The target is a bacterial thiamine-binding protein domain-containing protein, possibly a single domain of it.

Target sequence: MKATAELQVIPIGNGVSVREEVTRVVGLLKAHDFLVETHASGTNIEGEMNAILAAVGQVHEVLHREGSVRLVSYLKLETRTDKEPTLAGKALRNDG

Starting nanobody, numbered sequentially along the chain: EVQLVESGGGLVQPGGSLRLSCAASGFEIGDYVMSWVRQAPGKGLEWIGRINLGGSTKYNPSLQSLVTISRDNSKNTLYLQMNSLRAEDTATYYCARGGDGDFEILEYWGQGTTVTVSS

The predicted pose of the binder on its target:
């Protein structure tokens, strides 16, 4: 089923800089063919629900393999049955 | 050290099929977007397609019916299956690893394997 989510990944104990880990997270999410919108406090995702959940798991596994010691993530996940959830506002109407 | 080694190239007749392999070392191929690119003699680079971390593929629309990209993470190996080969498919075929933050930037390349399609 289609979902939207907001993901925040927080590396703990990585020392002075976490910029490379945050860049890696965004790249990994984009590499799953999601619609991805990055903002100051996290990343918004639109895609298939189970693929989003698997991608969160993969982000943790990849970052640990690449040297992160401890990771904390917050995931806000939205699903609904009355219409498809989307990140982008439907700014354009079907005018034609 | 990141290394990519292509193999499986050679001479094939028109209409034939060929599977290329790309053995990766120094990283896990399942952690990166992996791409195939080719270069015909005297021509520029032509992107063939990619496989993402979830296993979903995207192809150059002009090649989509002729190629299939797959991988085996347990062997750390990427594959390119090519079918119905034509003389214009004669090229050097490269595998490449996408960047950490921007997978459209191909940061590491193999040496290439040459495919010659001739009657």
């Amino acid at each position: 089923m289609k979902a939207t989510a907001e993901l925040q990944v927080i590396p703990i104990g990585n020392g002075v800089s976490v910029r490379e880990e945050v860049t890696r997270v965004v790249g990994l999410l984009k590499a799953h063919d999601f619609l991805v919108e990055t903002h100051a406090s996290g990343t918004n995702i639109e895609g298939e629900m189970n693929a989003i959940l698997a991608a969160v798991g993969q982000v943790h596994e990849v970052l640990h393999r690449e040297g992160s010691v401890r990771l904390v993530s917050y995931l806000k996940l939205e699903t609904r049955t009355d219409k498809e959830p989307t990140l982008a506002g439907k700014a354009l109407r079907n005018d034609g | 050290e990141v290394q990519l080694v292509e193999s499986g190239g050679g001479l094939v007749q028109p209409g034939g099929s060929l599977r290329l392999s790309c053995a990766a070392s120094g990283f896990e191929i399942g952690d990166y977007v992996m791409s195939w690119v080719r270069q015909a003699p005297g021509k520029g680079l032509e992107w063939i397609g990619r496989i993402n971390l979830g296993g979903s593929t995207k192809y150059n629309p002009s090649l989509q019916s002729l190629v299939t990209i797959s991988r085996d993470n347990s062997k750390n190996t990427l594959y390119l299956q090519m079918n119905s080969l034509r003389a214009e498919d004669t090229a050097t075929y490269y595998c490449a690893r996408g960047g950490d933050g921007d997978f459209e930037i191909l940061e590491y390349w193999g040496q290439g394997t040459t495919v010659t399609v001739s009657s």

All structures and outcomes described here come from computation, and none has been measured in an experiment.

With the starting nanobody as the reference, what does L53A in its CDR2 loop do?

Result: The mutation is predicted to be damaging. Alanine removes most of leucine's hydrophobic side chain, but neither design is placed reliably on the target, so no particular contact can be blamed.

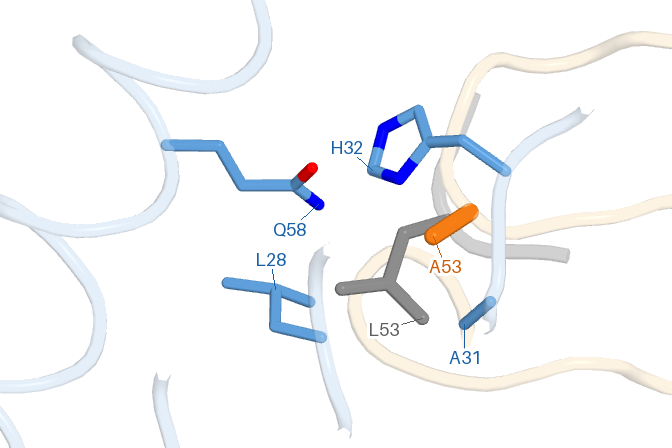
L53A is shown with the old side chain in gray, the new one in orange, and target residues Leu28, Ala31, His32 and Gln58 in blue. Only one of the repeated predictions is pictured each time, with dashes for its possible hydrogen bonds; only those that persist from model to model count as bonds in the text.

How does a candidate fare with V33L in CDR1 and F103I in CDR3?

Result: The pair is predicted to be tolerated, and the reference stays. Both positions remain hydrophobic, one growing and one shrinking, and the binding geometry is still uncertain.

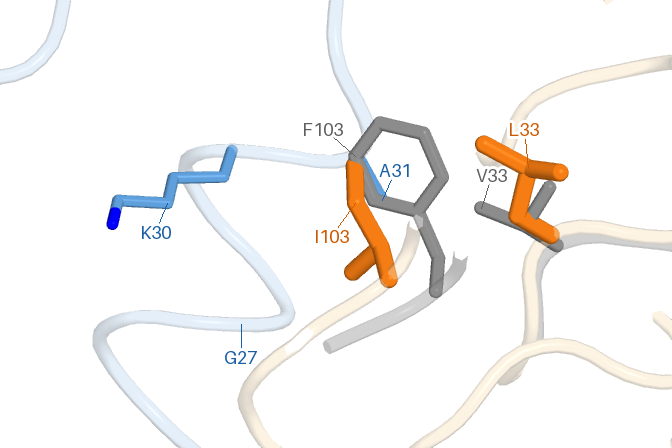
V33L and F103I appear with target residues Gly27, Lys30 and Ala31.

What if D31R in CDR1 is combined with S56G in CDR2?

Result: Together they are predicted to be damaging. One reverses a charge and the other frees the backbone, but without a dependable model of the complex, neither can be singled out.

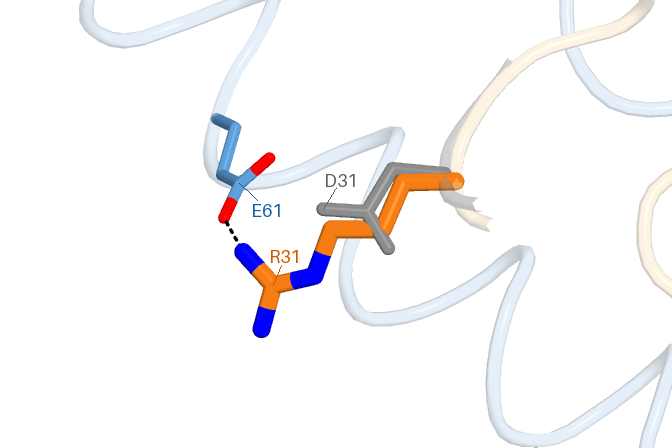
D31R is drawn with target Glu61, the old binder laid onto the new pose.

What about D31E alone?

Result: This candidate is also predicted to be damaging. Glutamate keeps the negative charge and adds one carbon, so side-chain length may matter here, though no reliable contacts confirm it.

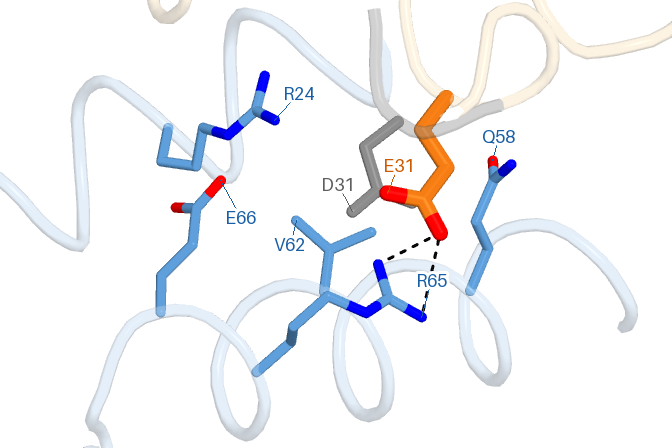
D31E is shown with target residues Arg24, Val62, Arg65 and Glu66.

How does CDR1 respond to Y32F?

Result: The prediction is essentially no change, and tyrosine is retained. Its hydroxyl seems dispensable, although the nanobody's placement remains unresolved.

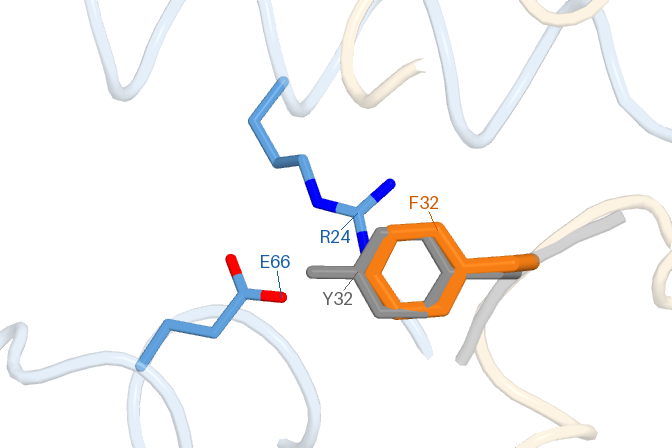
Y32F appears with target residues Arg24 and Glu66.

And Y32M at the same position?

Result: Methionine is predicted to be damaging. It is hydrophobic but flexible, so the contrast with phenylalanine suggests that the flat aromatic ring matters. There are no trustworthy contacts to check this against.

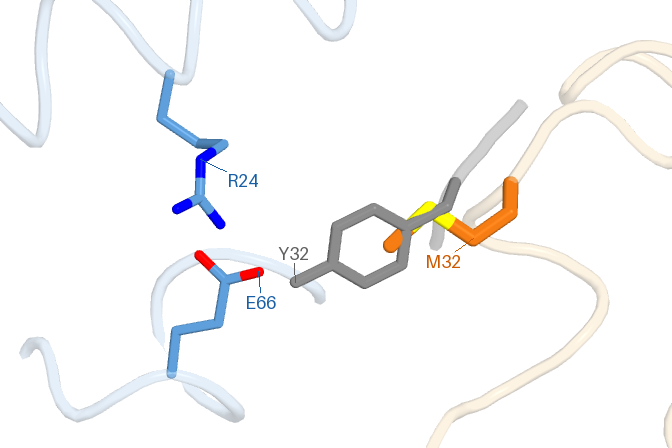
Y32M is drawn with target residues Arg24 and Glu66.

What follows from N52E in CDR2?

Result: The predicted effect is damaging. A short neutral amide becomes a longer, negatively charged group, and the uncertain geometry leaves open whether size or charge is responsible.

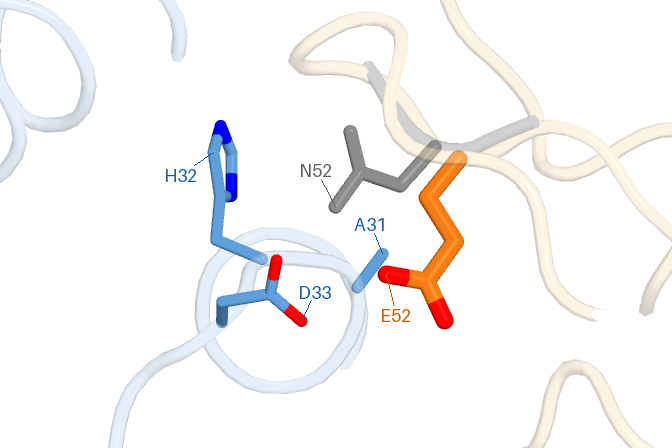
N52E is shown with target residues Ala31, His32 and Asp33.

What does F103P do in CDR3?

Result: It is predicted to be strongly advantageous, and this candidate becomes the reference. The nanobody now has a credible position on the target, with its Pro103 resting against the target's helical Lys30 and Ala31. Proline restricts the backbone and may hold CDR3 in a shape that fits this surface. That would agree with the lack of gain from isoleucine, although it was only tried alongside V33L.

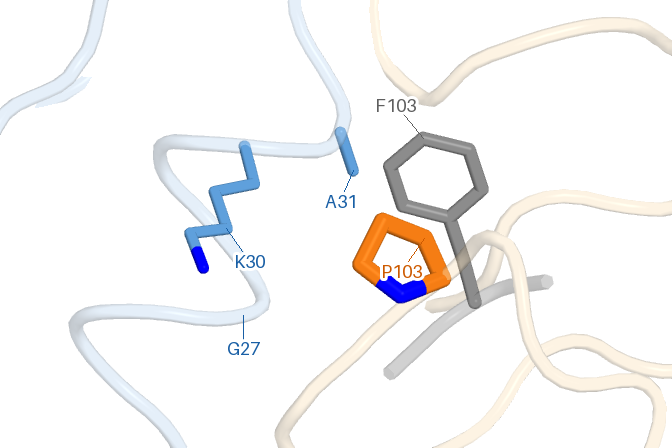
F103P appears with target residues Gly27, Lys30 and Ala31.

With Pro103 carried forward, how does L53T in CDR2 fare?

Result: Threonine is predicted to be damaging. The binder's Leu53 makes a backbone-to-backbone hydrogen bond with target Ala31 and nestles against Ala31, His32 and Gln58. Thr53 still touches Ala31 and hydrogen-bonds to His32, but loses the backbone bond and the wider packing. Taken with L53A, this suggests a need for a sizeable hydrophobic side chain.

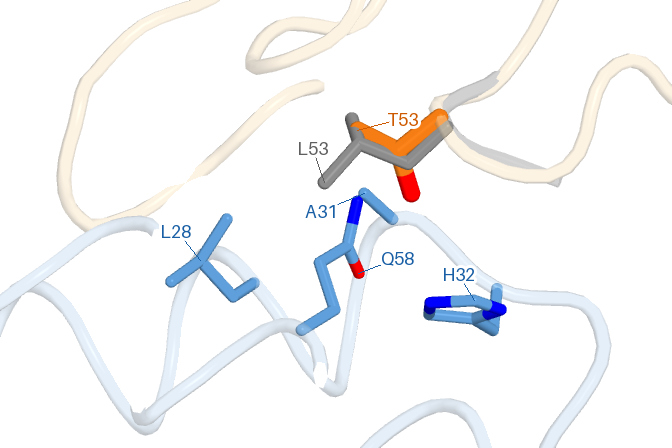
L53T is drawn with target residues Leu28, Ala31, His32 and Gln58.

What happens with E28T in CDR1?

Result: This mutation is predicted to be tolerated, leaving the reference as it is. Glutamate and threonine both merely graze target Arg65, which probably explains why removing the charge matters little.

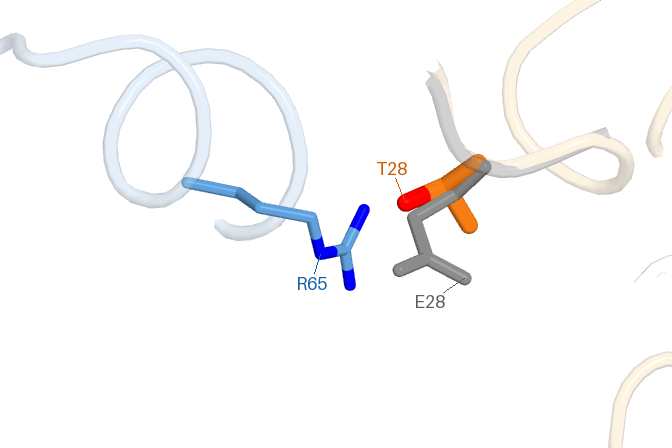
E28T is shown with target Arg65.

How do Y32E in CDR1 and D100Q in CDR3 work out together?

Result: The combination is predicted to be damaging. In the reference, binder Tyr32 lies against target Arg24 and hydrogen-bonds to target Glu66. Glu32 instead forms a salt bridge with Arg24, but brings its negative charge close to that of Glu66. Binder Gln100 keeps Asp100's packing against Arg24 without its salt bridge, while binder Leu53 gains contact with target Leu28. Ring loss and repulsion are plausible costs, but the two mutations cannot be separated.

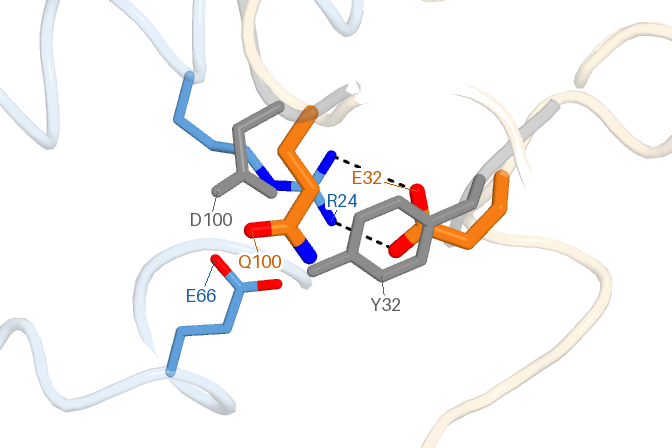
Y32E and D100Q appear with target residues Arg24 and Glu66.

What if the mutation is Y32W instead?

Result: Tryptophan is predicted to be tolerated, but is not adopted. It still leans on target Arg24, while the hydrogen bond to target Glu66 disappears, as does binder Asp100's packing against Arg24. As with phenylalanine, an aromatic face, well suited to arginine's flat charged group, seems to count for more than the hydroxyl.

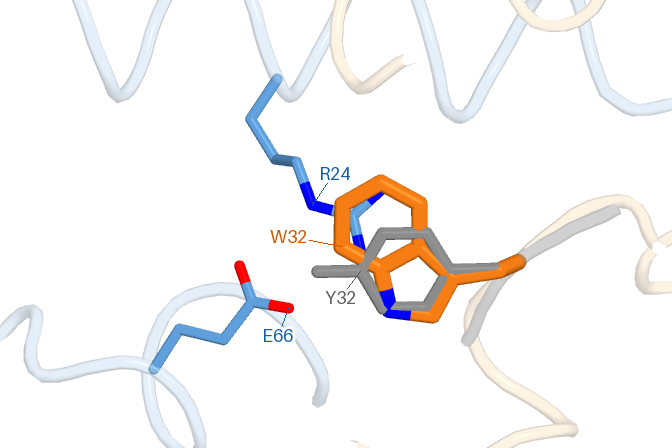
Y32W is drawn with target residues Arg24 and Glu66.

What is the effect of E28D in CDR1?

Result: The candidate is predicted to be about level with the reference, which is kept. Binder Asp28 turns a glancing contact with target Arg65 into a salt bridge, yet brings no clear benefit. The attraction may be offset by the cost of drawing both charges away from water.

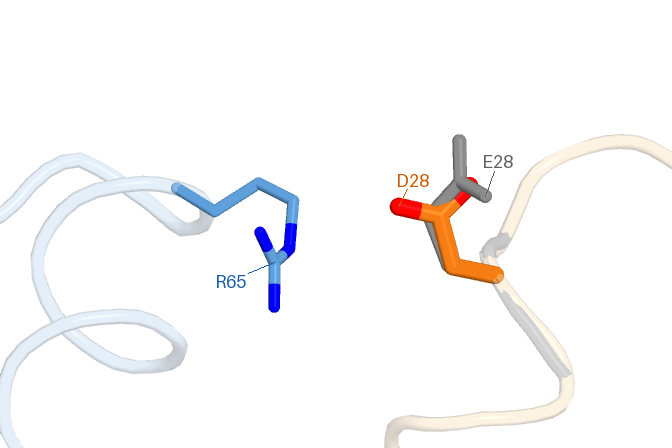
E28D is shown with target Arg65.

How does CDR3 take to G101L?

Result: Leucine here is predicted to be damaging. Binder Gly101 lightly brushes the target's Thr23, Val26, Gly27 and Lys30. Leu101 settles against Thr23 alone, and binder Glu28 gains packing with target Arg65. The added packing does not explain the loss, but glycine's small size or backbone freedom may let the loop follow the helix more closely.

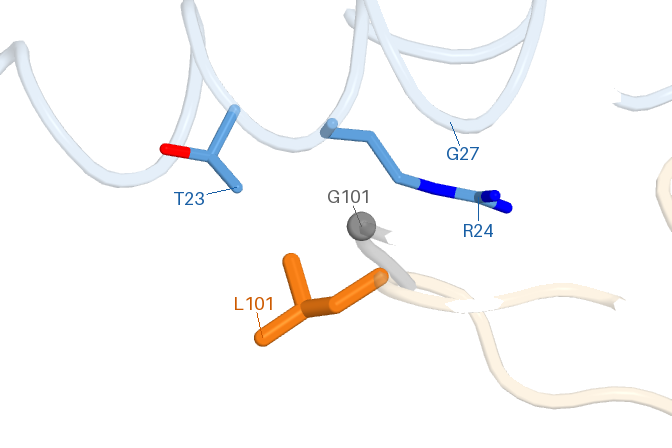
G101L appears with target residues Thr23, Arg24 and Gly27.

What comes of pairing S56I in CDR2 with D100P in CDR3?

Result: The pair is predicted to be advantageous, and both mutations enter the reference. Binder Ser56 hydrogen-bonds to target Asp33, whereas Ile56 has no consistent target contact. Binder Pro100 gives up aspartate's salt bridge with target Arg24, but stays against that residue and gains a backbone hydrogen bond to it. A stiffer CDR3 could outweigh the lost polar contacts, although neither mutation can be credited alone.

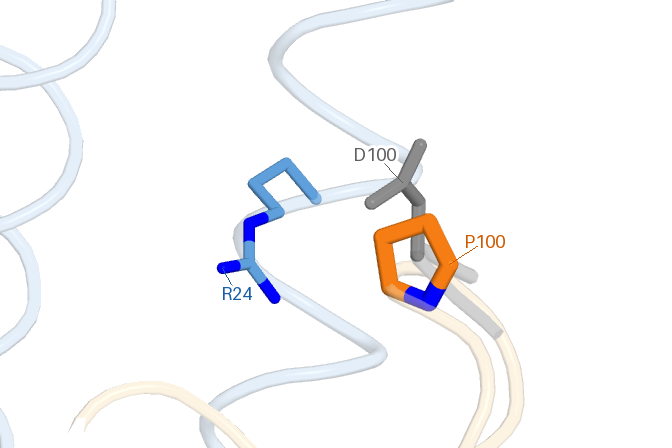
D100P is drawn with target Arg24.

On this reference, what does G54A in CDR2 do?

Result: Alanine is predicted to be advantageous and is carried forward. Both residues only skim target His32, so the contacts do not account for the gain. Reduced loop flexibility is one possibility.

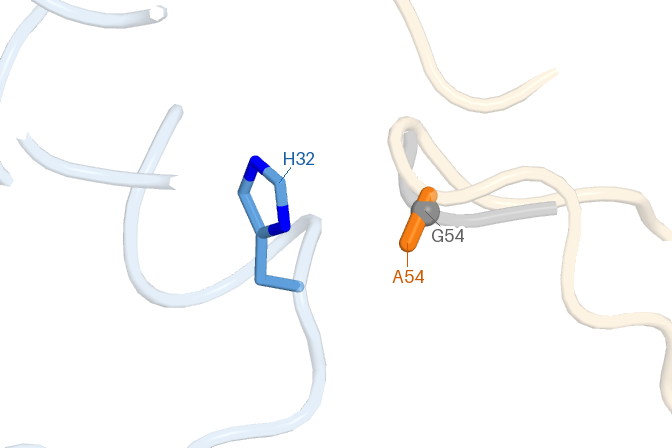
G54A is shown with target His32.

How does D31Y in CDR1 compare?

Result: It is predicted to be severely damaging. Binder Asp31 makes a backbone hydrogen bond to target Arg24, sits against Val62 and forms a salt bridge with Arg65, despite the like charge of nearby Glu66. Tyr31 lies against the target's Gln58, Val62 and Arg65 but loses both polar links, and a new salt bridge from binder Glu28 to Arg65 does not compensate. Since glutamate is also unfavorable, the position appears to need short reach as well as negative charge.

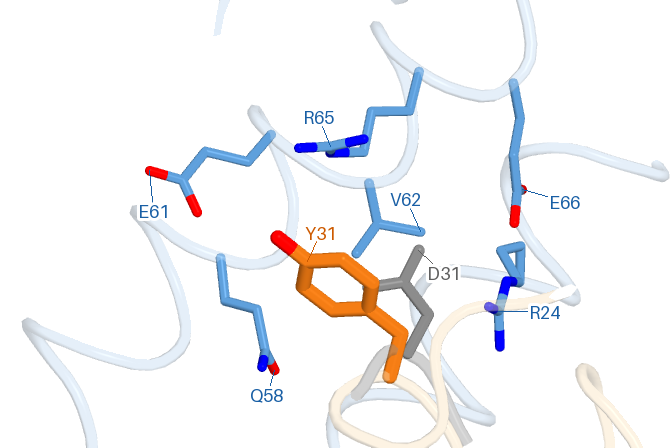
D31Y appears with target residues Arg24, Gln58, Val62, Arg65 and Glu66.

The best candidate overall carries G54A, S56I, D100P and F103P. It is predicted to be far better than the start, and its interface is modelled with moderate confidence.

Its sequence: EVQLVESGGGLVQPGGSLRLSCAASGFEIGDYVMSWVRQAPGKGLEWIGRINLAGITKYNPSLQSLVTISRDNSKNTLYLQMNSLRAEDTATYYCARGGPGDPEILEYWGQGTTVTVSS

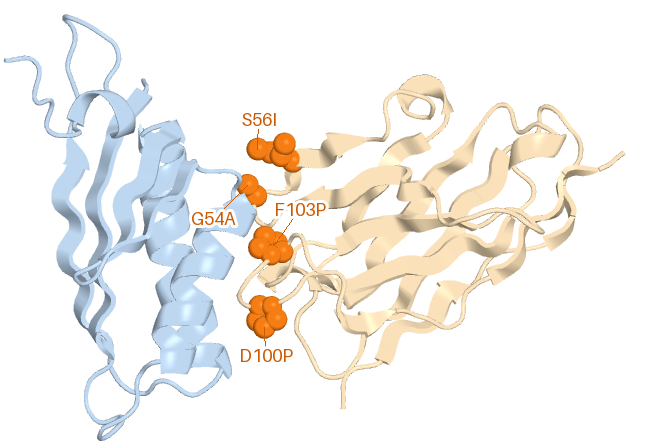
The whole complex is shown with the target in pale blue, the binder in pale orange, and side chains that differ from the start as orange spheres.

The predictions favor a binder that meets this mostly helical site with all three CDRs. In CDR1, they favor a short acidic residue at position 31, facing target Arg65, and an aromatic ring at 32 against target Arg24, with Val33 touching target Ala31. In CDR2, hydrophobic Leu53 covers the target's Ala31, His32 and Gln58, and alanine is preferred to glycine at 54. Binder Arg50 and Asn52 engage the target's loop residue Asp33 through a salt bridge and a hydrogen bond, respectively, although Arg50 is never varied. In CDR3, the favored arrangement is proline at 103 against target Lys30 and Ala31, glycine at 101, and proline at 100 against target Arg24, the last supported only together with Ile56.

The predictions argue against lengthening the binder's Asp31, removing the ring at 32, putting glutamate at 52, shrinking Leu53 or adding bulk at 101. Position 28 accepts glutamate, aspartate and threonine about equally, so an extra salt bridge is not by itself a reason to expect tighter binding.